# Designing a minibinder against hydrogenase 2 maturation protease

The target is hydrogenase 2 maturation protease, a bacterial enzyme that helps process a hydrogenase into its mature form.

Target sequence: MTSMLVAGVGNVFLGDDGFGVEVVRRLHERRTDAWPPNVRVIDYGIRGIDLYYTLLDGVDLAILVDATHRDGPPGTLYIVEPSTKNNNDGFEGDASPVLLSPHDLDPAKVLQAVQAMGGEVGRIVLIGCEPESLGTEDGQEGRMGLSAPVAVAVDKAVDTIETMIESMQAQTTSVNAGCVSQDHWRA

The binding site combines a strand, Gly75 to Glu81, with a helical face that includes Lys156, Asp159, Thr163 and Met164. A 67-residue minibinder pairs its first strand with the target's strand and rests its helix against the helical face.

Starting binder: SFDNDYDYVMLLIAPLDEKDEDGNPVYRIDVILRNEEGETKHKVYIAKNDRELRRILRRLFRRYINR

All structures and outcomes here come from computation, and none has been measured. Each trial makes one substitution in the working design, the best binder so far, and is compared with it.

1. Does the A14T variant lose affinity for the target? No, it is predicted to gain affinity. Ala14, on the binder's first strand, only grazes the target's Thr76, whereas threonine rests against the target's Pro73. Its branched side chain suits a strand and probably adds a little packing at this end of the site. A14T enters the working design.

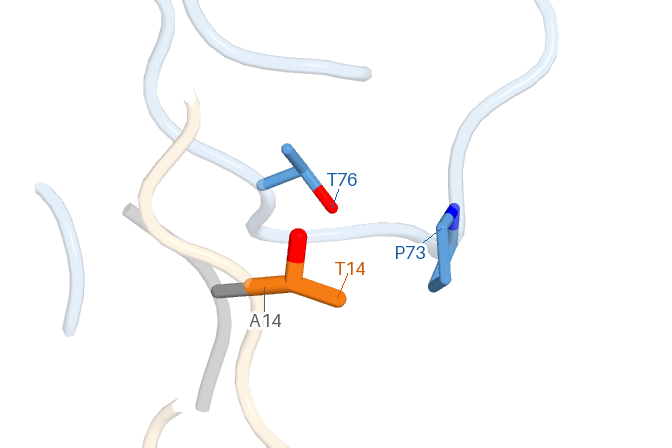
A14T beside the target's Pro73 and Thr76, with the old side chain in gray, the new one in orange and target residues in blue. Here and below, any dashes link polar atoms that lie close in one sampled model; the discussion ignores those that don't recur across predictions.

2. Is predicted binding worse or better with L11I? Neither; it is about the same. Both residues form a backbone hydrogen bond with the target's Ile79, but isoleucine lacks leucine's side-chain packing there. The binder's Ile13 also loses touch with Ile79. The preserved strand pairing may be enough to absorb these losses, and Leu11 stays.

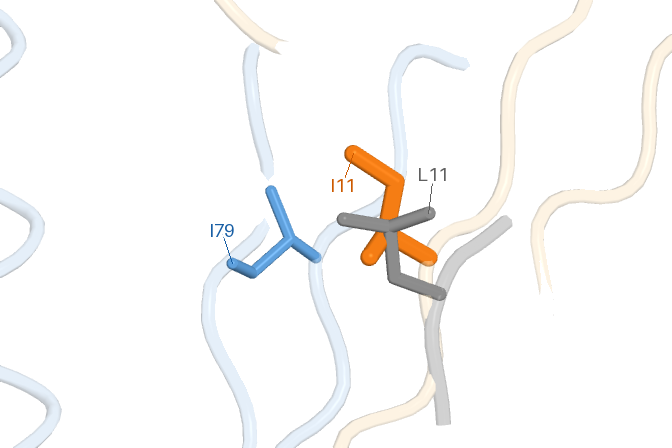
L11I and the target's Ile79.

3. Does F61A improve binding to the target? Yes, the predicted gain is large. In the binder's helix, Phe61 presses on the target's Ile79, Thr160 and Thr163, while alanine sits against Thr163 and Met164. The binder's Tyr64 now reaches the target's Ile79 and Glu81, hydrogen bonding to the latter's backbone. Removing the bulky ring may let the helix settle more comfortably. F61A is carried forward.

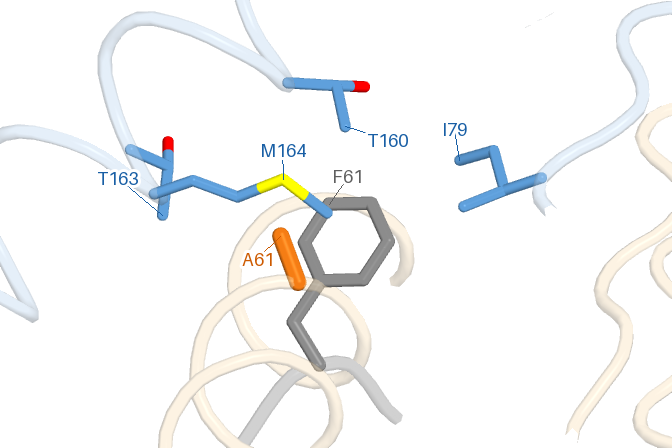
F61A among the target's Ile79, Thr160, Thr163 and Met164.

4. Does the D50Y variant lose affinity? Yes, a great deal is predicted to be lost. Asp50, in the binder's helix, forms a salt bridge with the target's Lys156. Tyrosine replaces that negative charge with a large neutral ring. The variant has no reliable bound structure, so the lost charge pair is a plausible cause but cannot be separated from the added bulk.

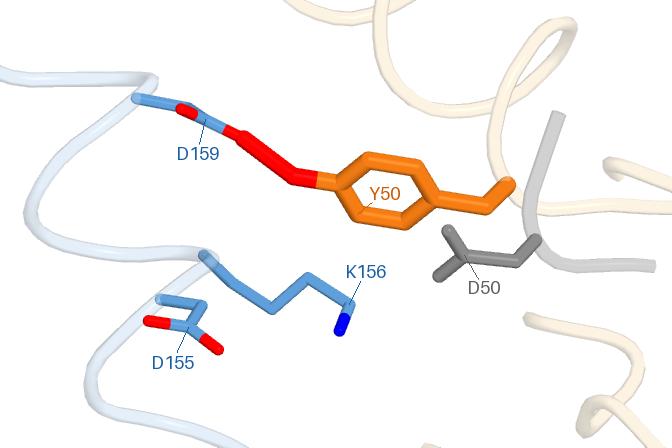
D50Y near the target's Asp155, Lys156 and Asp159.

5. Is binding expected to be worse or better with R58M? Worse. Arg58 in the binder's helix just brushes the target's Thr163, and methionine packs against it more fully, while the binder's Ala61 loses that contact. The new packing brings no net benefit, perhaps because arginine's positive charge suits a surface carrying the target's Asp159.

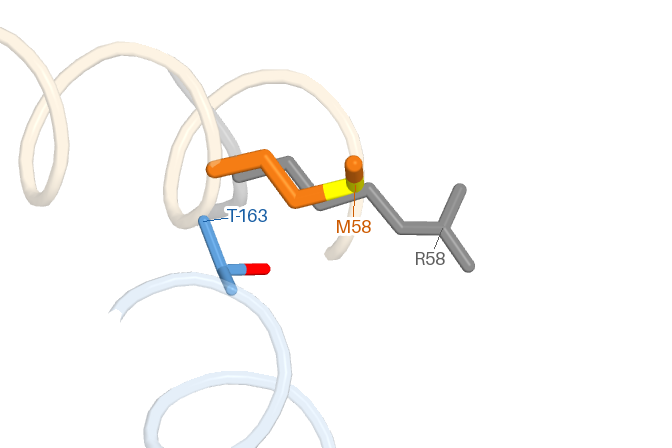
R58M and the target's Thr163.

6. Does T14H improve binding? No, it makes predicted binding much worse. The binder's Thr14 fits against the target's Pro73, but with histidine the complex cannot be modelled with confidence. Since alanine and threonine are both accommodated, a rigid ring may be too large for this spot. Thr14 remains.

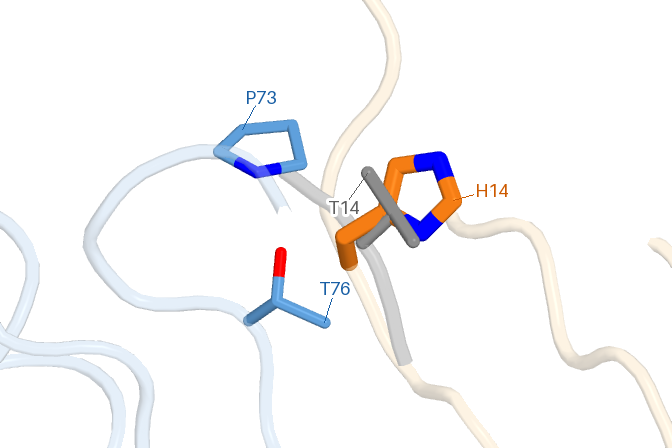
T14H beside the target's Pro73 and Thr76.

7. Does the L11W variant lose affinity for the target? Yes, computed affinity falls. Tryptophan keeps both of leucine's interactions with the target's Ile79, the backbone hydrogen bond and the packing. However, the binder's Ile13 and Tyr64 come away from Ile79, which suggests that the large ring disturbs how its neighbors fit.

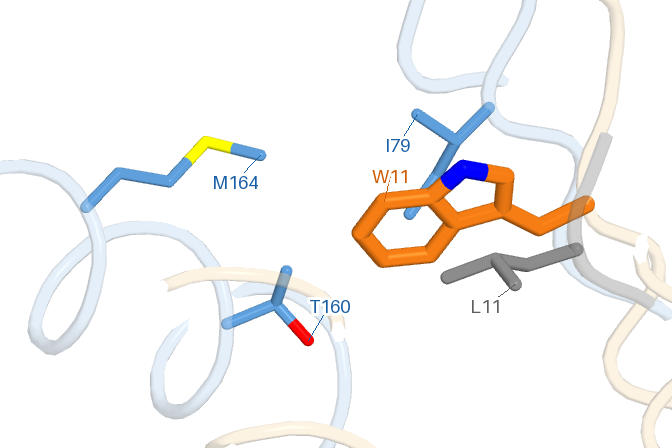
L11W with the target's Ile79, Thr160 and Met164.

8. Is predicted binding worse or better with P15W? Far worse. Pro15, on the binder's first strand, nestles against the target's Gly75 and Thr76. Tryptophan leaves the binder with no dependable placement. Proline is compact and restrains the backbone, and losing either property could spoil a close approach to the target's strand.

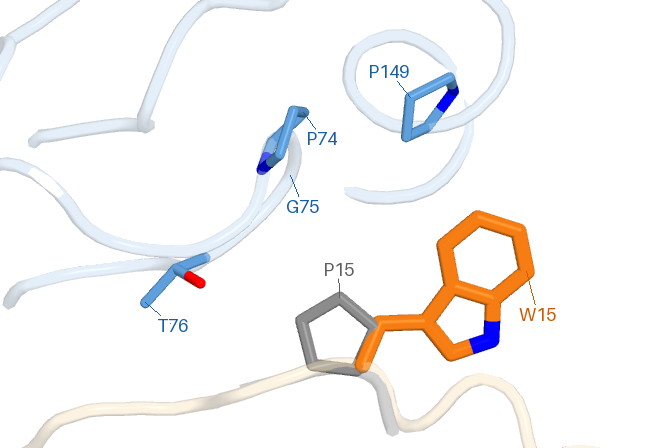
P15W laid onto the earlier design's pose, near the target's Pro74, Gly75, Thr76 and Pro149.

9. Does R54N improve binding to the target? No, binding is predicted to weaken. Arg54 in the binder's helix makes only light contact with the target's Asp159 in the working design, and asparagine just skims Lys156 and Asp159. These contacts explain little, though asparagine gives up the attraction to Asp159 and is generally less at home in a helix.

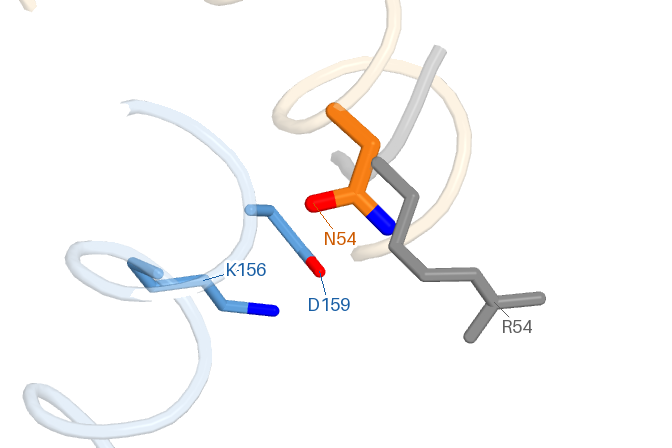
R54N with the target's Lys156 and Asp159.

10. Does the L57N variant lose affinity? Yes, the modelled loss is large. The binder's Leu57 lies lightly against the target's Lys156 and Thr160. Asparagine gains a hydrogen bond to Thr160, but the binder's Ile13 and Ala61 lose packing contacts. One hydrogen bond probably cannot repay the cost of placing a polar amide in a sheltered position on the helix.

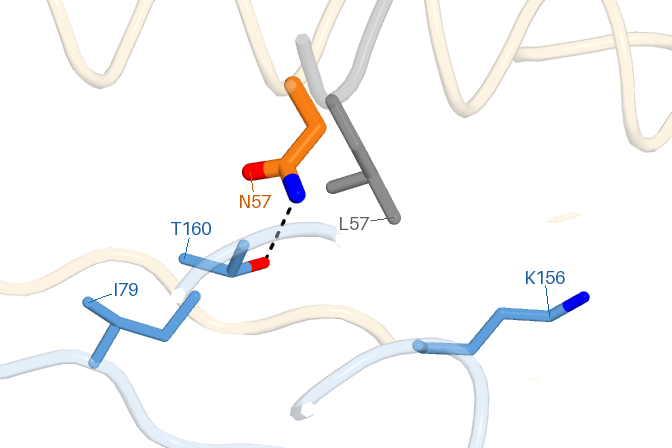
L57N among the target's Ile79, Lys156 and Thr160.

11. Is binding predicted to be worse or better with L11F? Much worse. Like leucine, phenylalanine bonds to the backbone of the target's Ile79 and packs against that residue. Elsewhere, the binder's Ala61 leaves the target's Thr163 and its Tyr64 leaves Ile79. The ring may displace the binder's helix, but size alone cannot explain why it fares worse than the larger tryptophan.

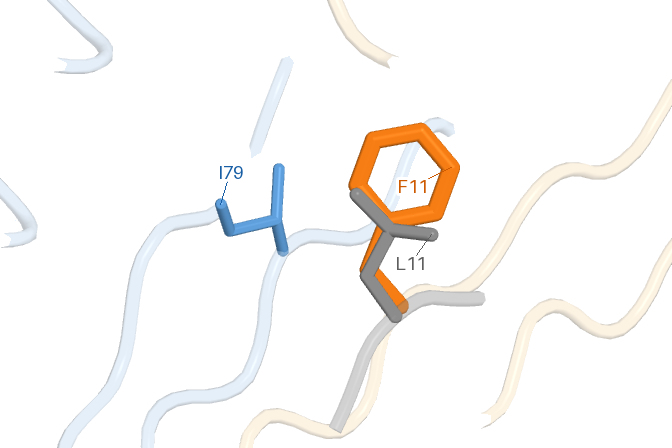
L11F and the target's Ile79.

12. Does D50S improve binding? No, computed binding is far weaker. The binder's Asp50 pairs its charge with the target's Lys156, which serine hardly reaches. A small neutral residue and a large one have now both fared badly here, pointing to the salt bridge as the likely reason to keep aspartate.

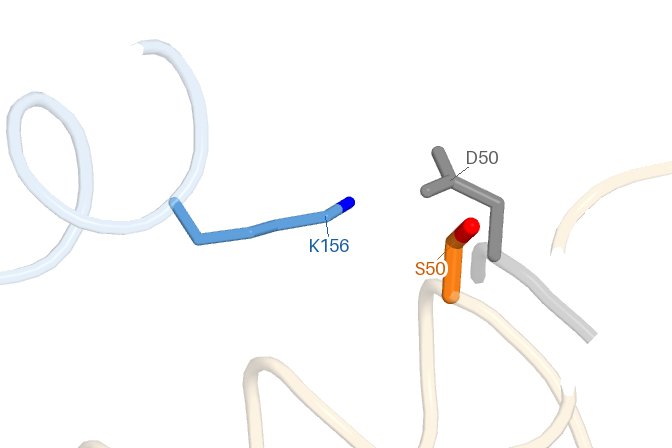
D50S and the target's Lys156.

13. Does the N66R variant lose affinity for the target? Yes, it is predicted to bind less tightly. Asn66, in the binder's tail, hydrogen bonds to the target's Ser167, whereas arginine finds no lasting partner. A short amide seems better matched to this nearby hydroxyl than a long, flexible, charged side chain.

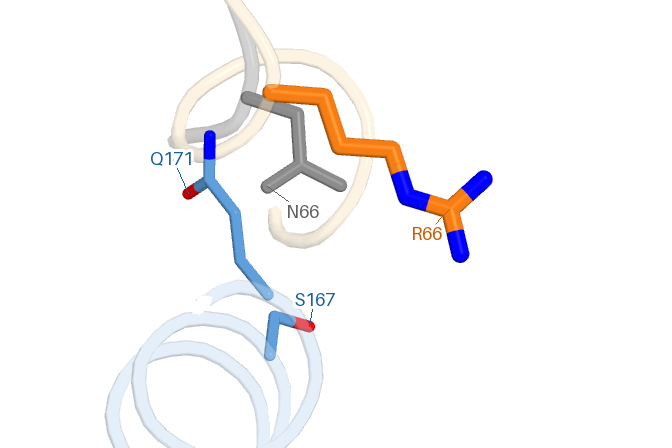
N66R near the target's Ser167 and Gln171.

14. Is modelled binding worse or better with R58E? Worse. Arginine and glutamate both have only slight contact with the target's Thr163, but the binder shifts position, with its Arg62 meeting Thr163 in place of Ala61. Together with the methionine result, this suggests that positive charge is useful at position 58, within reach of the target's acidic Asp159.

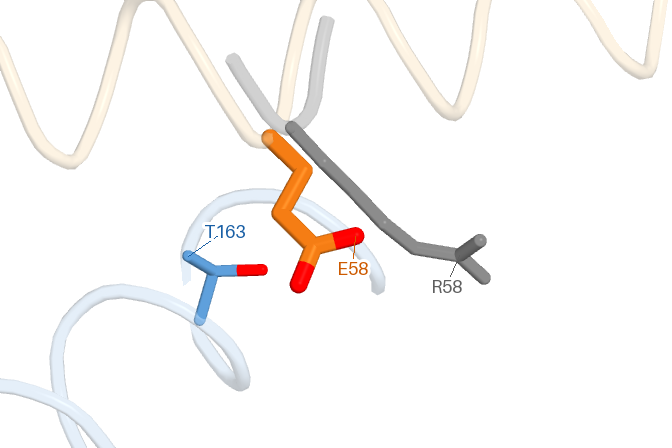
R58E and the target's Thr163.

15. Does L11M improve binding to the target? No, it lowers predicted affinity. Methionine retains leucine's backbone bond and packing with the target's Ile79, while the binder's Ala61 and Tyr64 lose contacts, as they do with phenylalanine. Being hydrophobic appears not to be enough: only the compact, branched leucine and isoleucine hold up here.

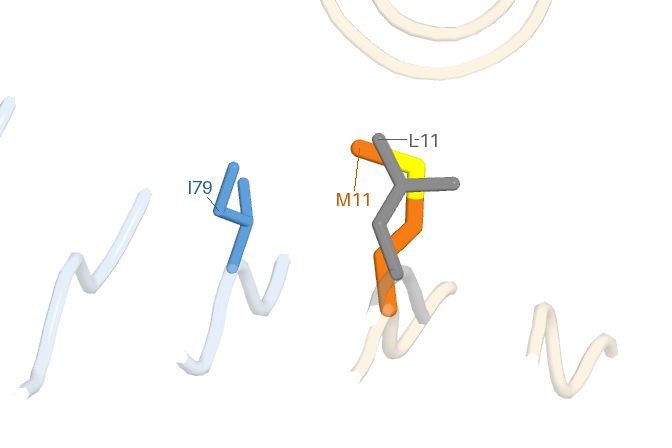
L11M and the target's Ile79.

16. Does the I65L variant lose affinity? No, predicted affinity rises. In the binder's tail, Ile65 touches the target's Leu61, Met164 and Met168. Leucine packs on Ile79 and Met164 instead and keeps the backbone hydrogen bond to the target's Arg123. The binder's Asp7 also regains its backbone pairing with the target's Ser83. Leucine's branching may fit this hydrophobic patch better. The binder's Tyr64 loses its Ile79 contact here too, so that loss alone is unlikely to explain the earlier declines. I65L joins the working design.

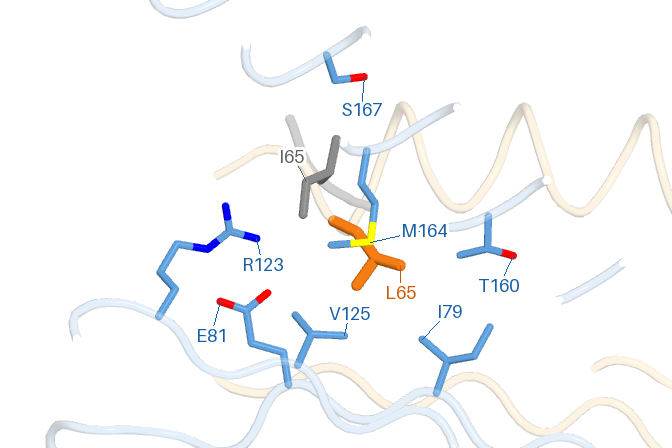
I65L surrounded by the target's Ile79, Glu81, Arg123, Val125, Thr160, Met164 and Ser167.

17. Is binding expected to be worse or better with Y27R? Worse. On the binder's second strand, tyrosine and arginine alike only graze the target's Val152. The one contact lost is in the tail, a backbone hydrogen bond from the binder's Arg67 to the target's Arg123. The local contacts offer no clear explanation, and Tyr27 is retained.

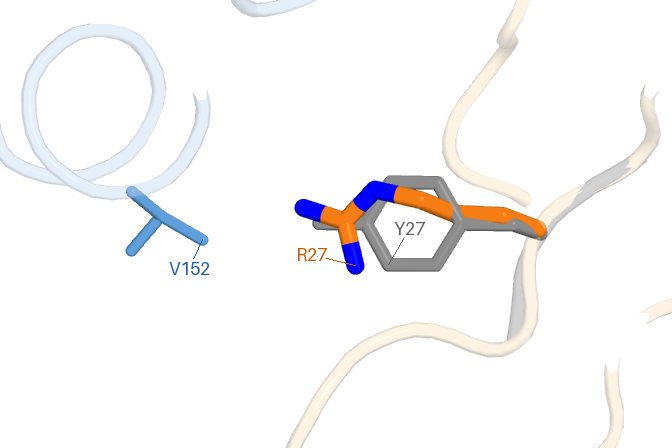
Y27R and the target's Val152.

The best design overall carries A14T, F61A and I65L. It is predicted to bind far better than the starting design, and its interface is modelled with confidence.

Final binder: SFDNDYDYVMLLITPLDEKDEDGNPVYRIDVILRNEEGETKHKVYIAKNDRELRRILRRLARRYLNR

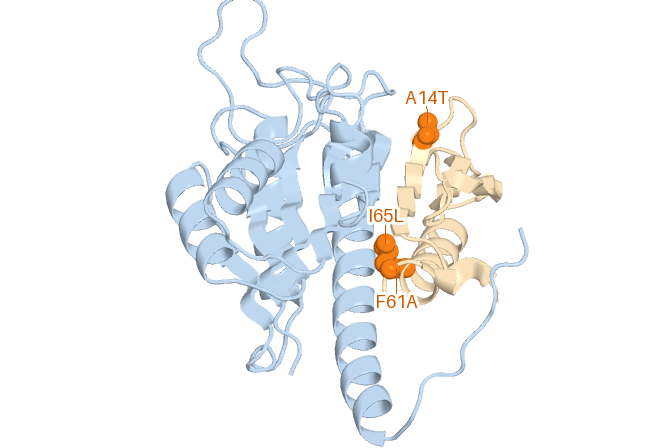
The whole final complex, with the target in pale blue, the binder in pale orange and the side chains that differ from the start as orange spheres.

What does this target want from a binder? The predictions favor a paired strand, with binder residues 7, 9, 11 and 13 hydrogen bonding to the backbones of the target's Ser83, Glu81, Ile79 and Leu77. Position 11 does best with leucine or isoleucine rather than methionine or an aromatic ring. Compact Thr14 and Pro15 suit the approach to the target's Pro73, Gly75 and Thr76, where bulky replacements are best avoided.

Along the binder's helix, the predictions favor complementary charges: Asp50 for the target's Lys156, and Arg54 and Arg58, which both form salt bridges with the target's Asp159 in the final model. They also favor hydrophobic leucine at 57, a small alanine at 61 against the target's Thr163, and tyrosine at 27 on the second strand. In the tail, Leu65 covers the target's Ile79 and Met164, and Asn66 suits its Ser167. Above all, the models argue against removing the charge at 50, putting a polar amide at 57, or crowding positions 11, 14, 15 and 61.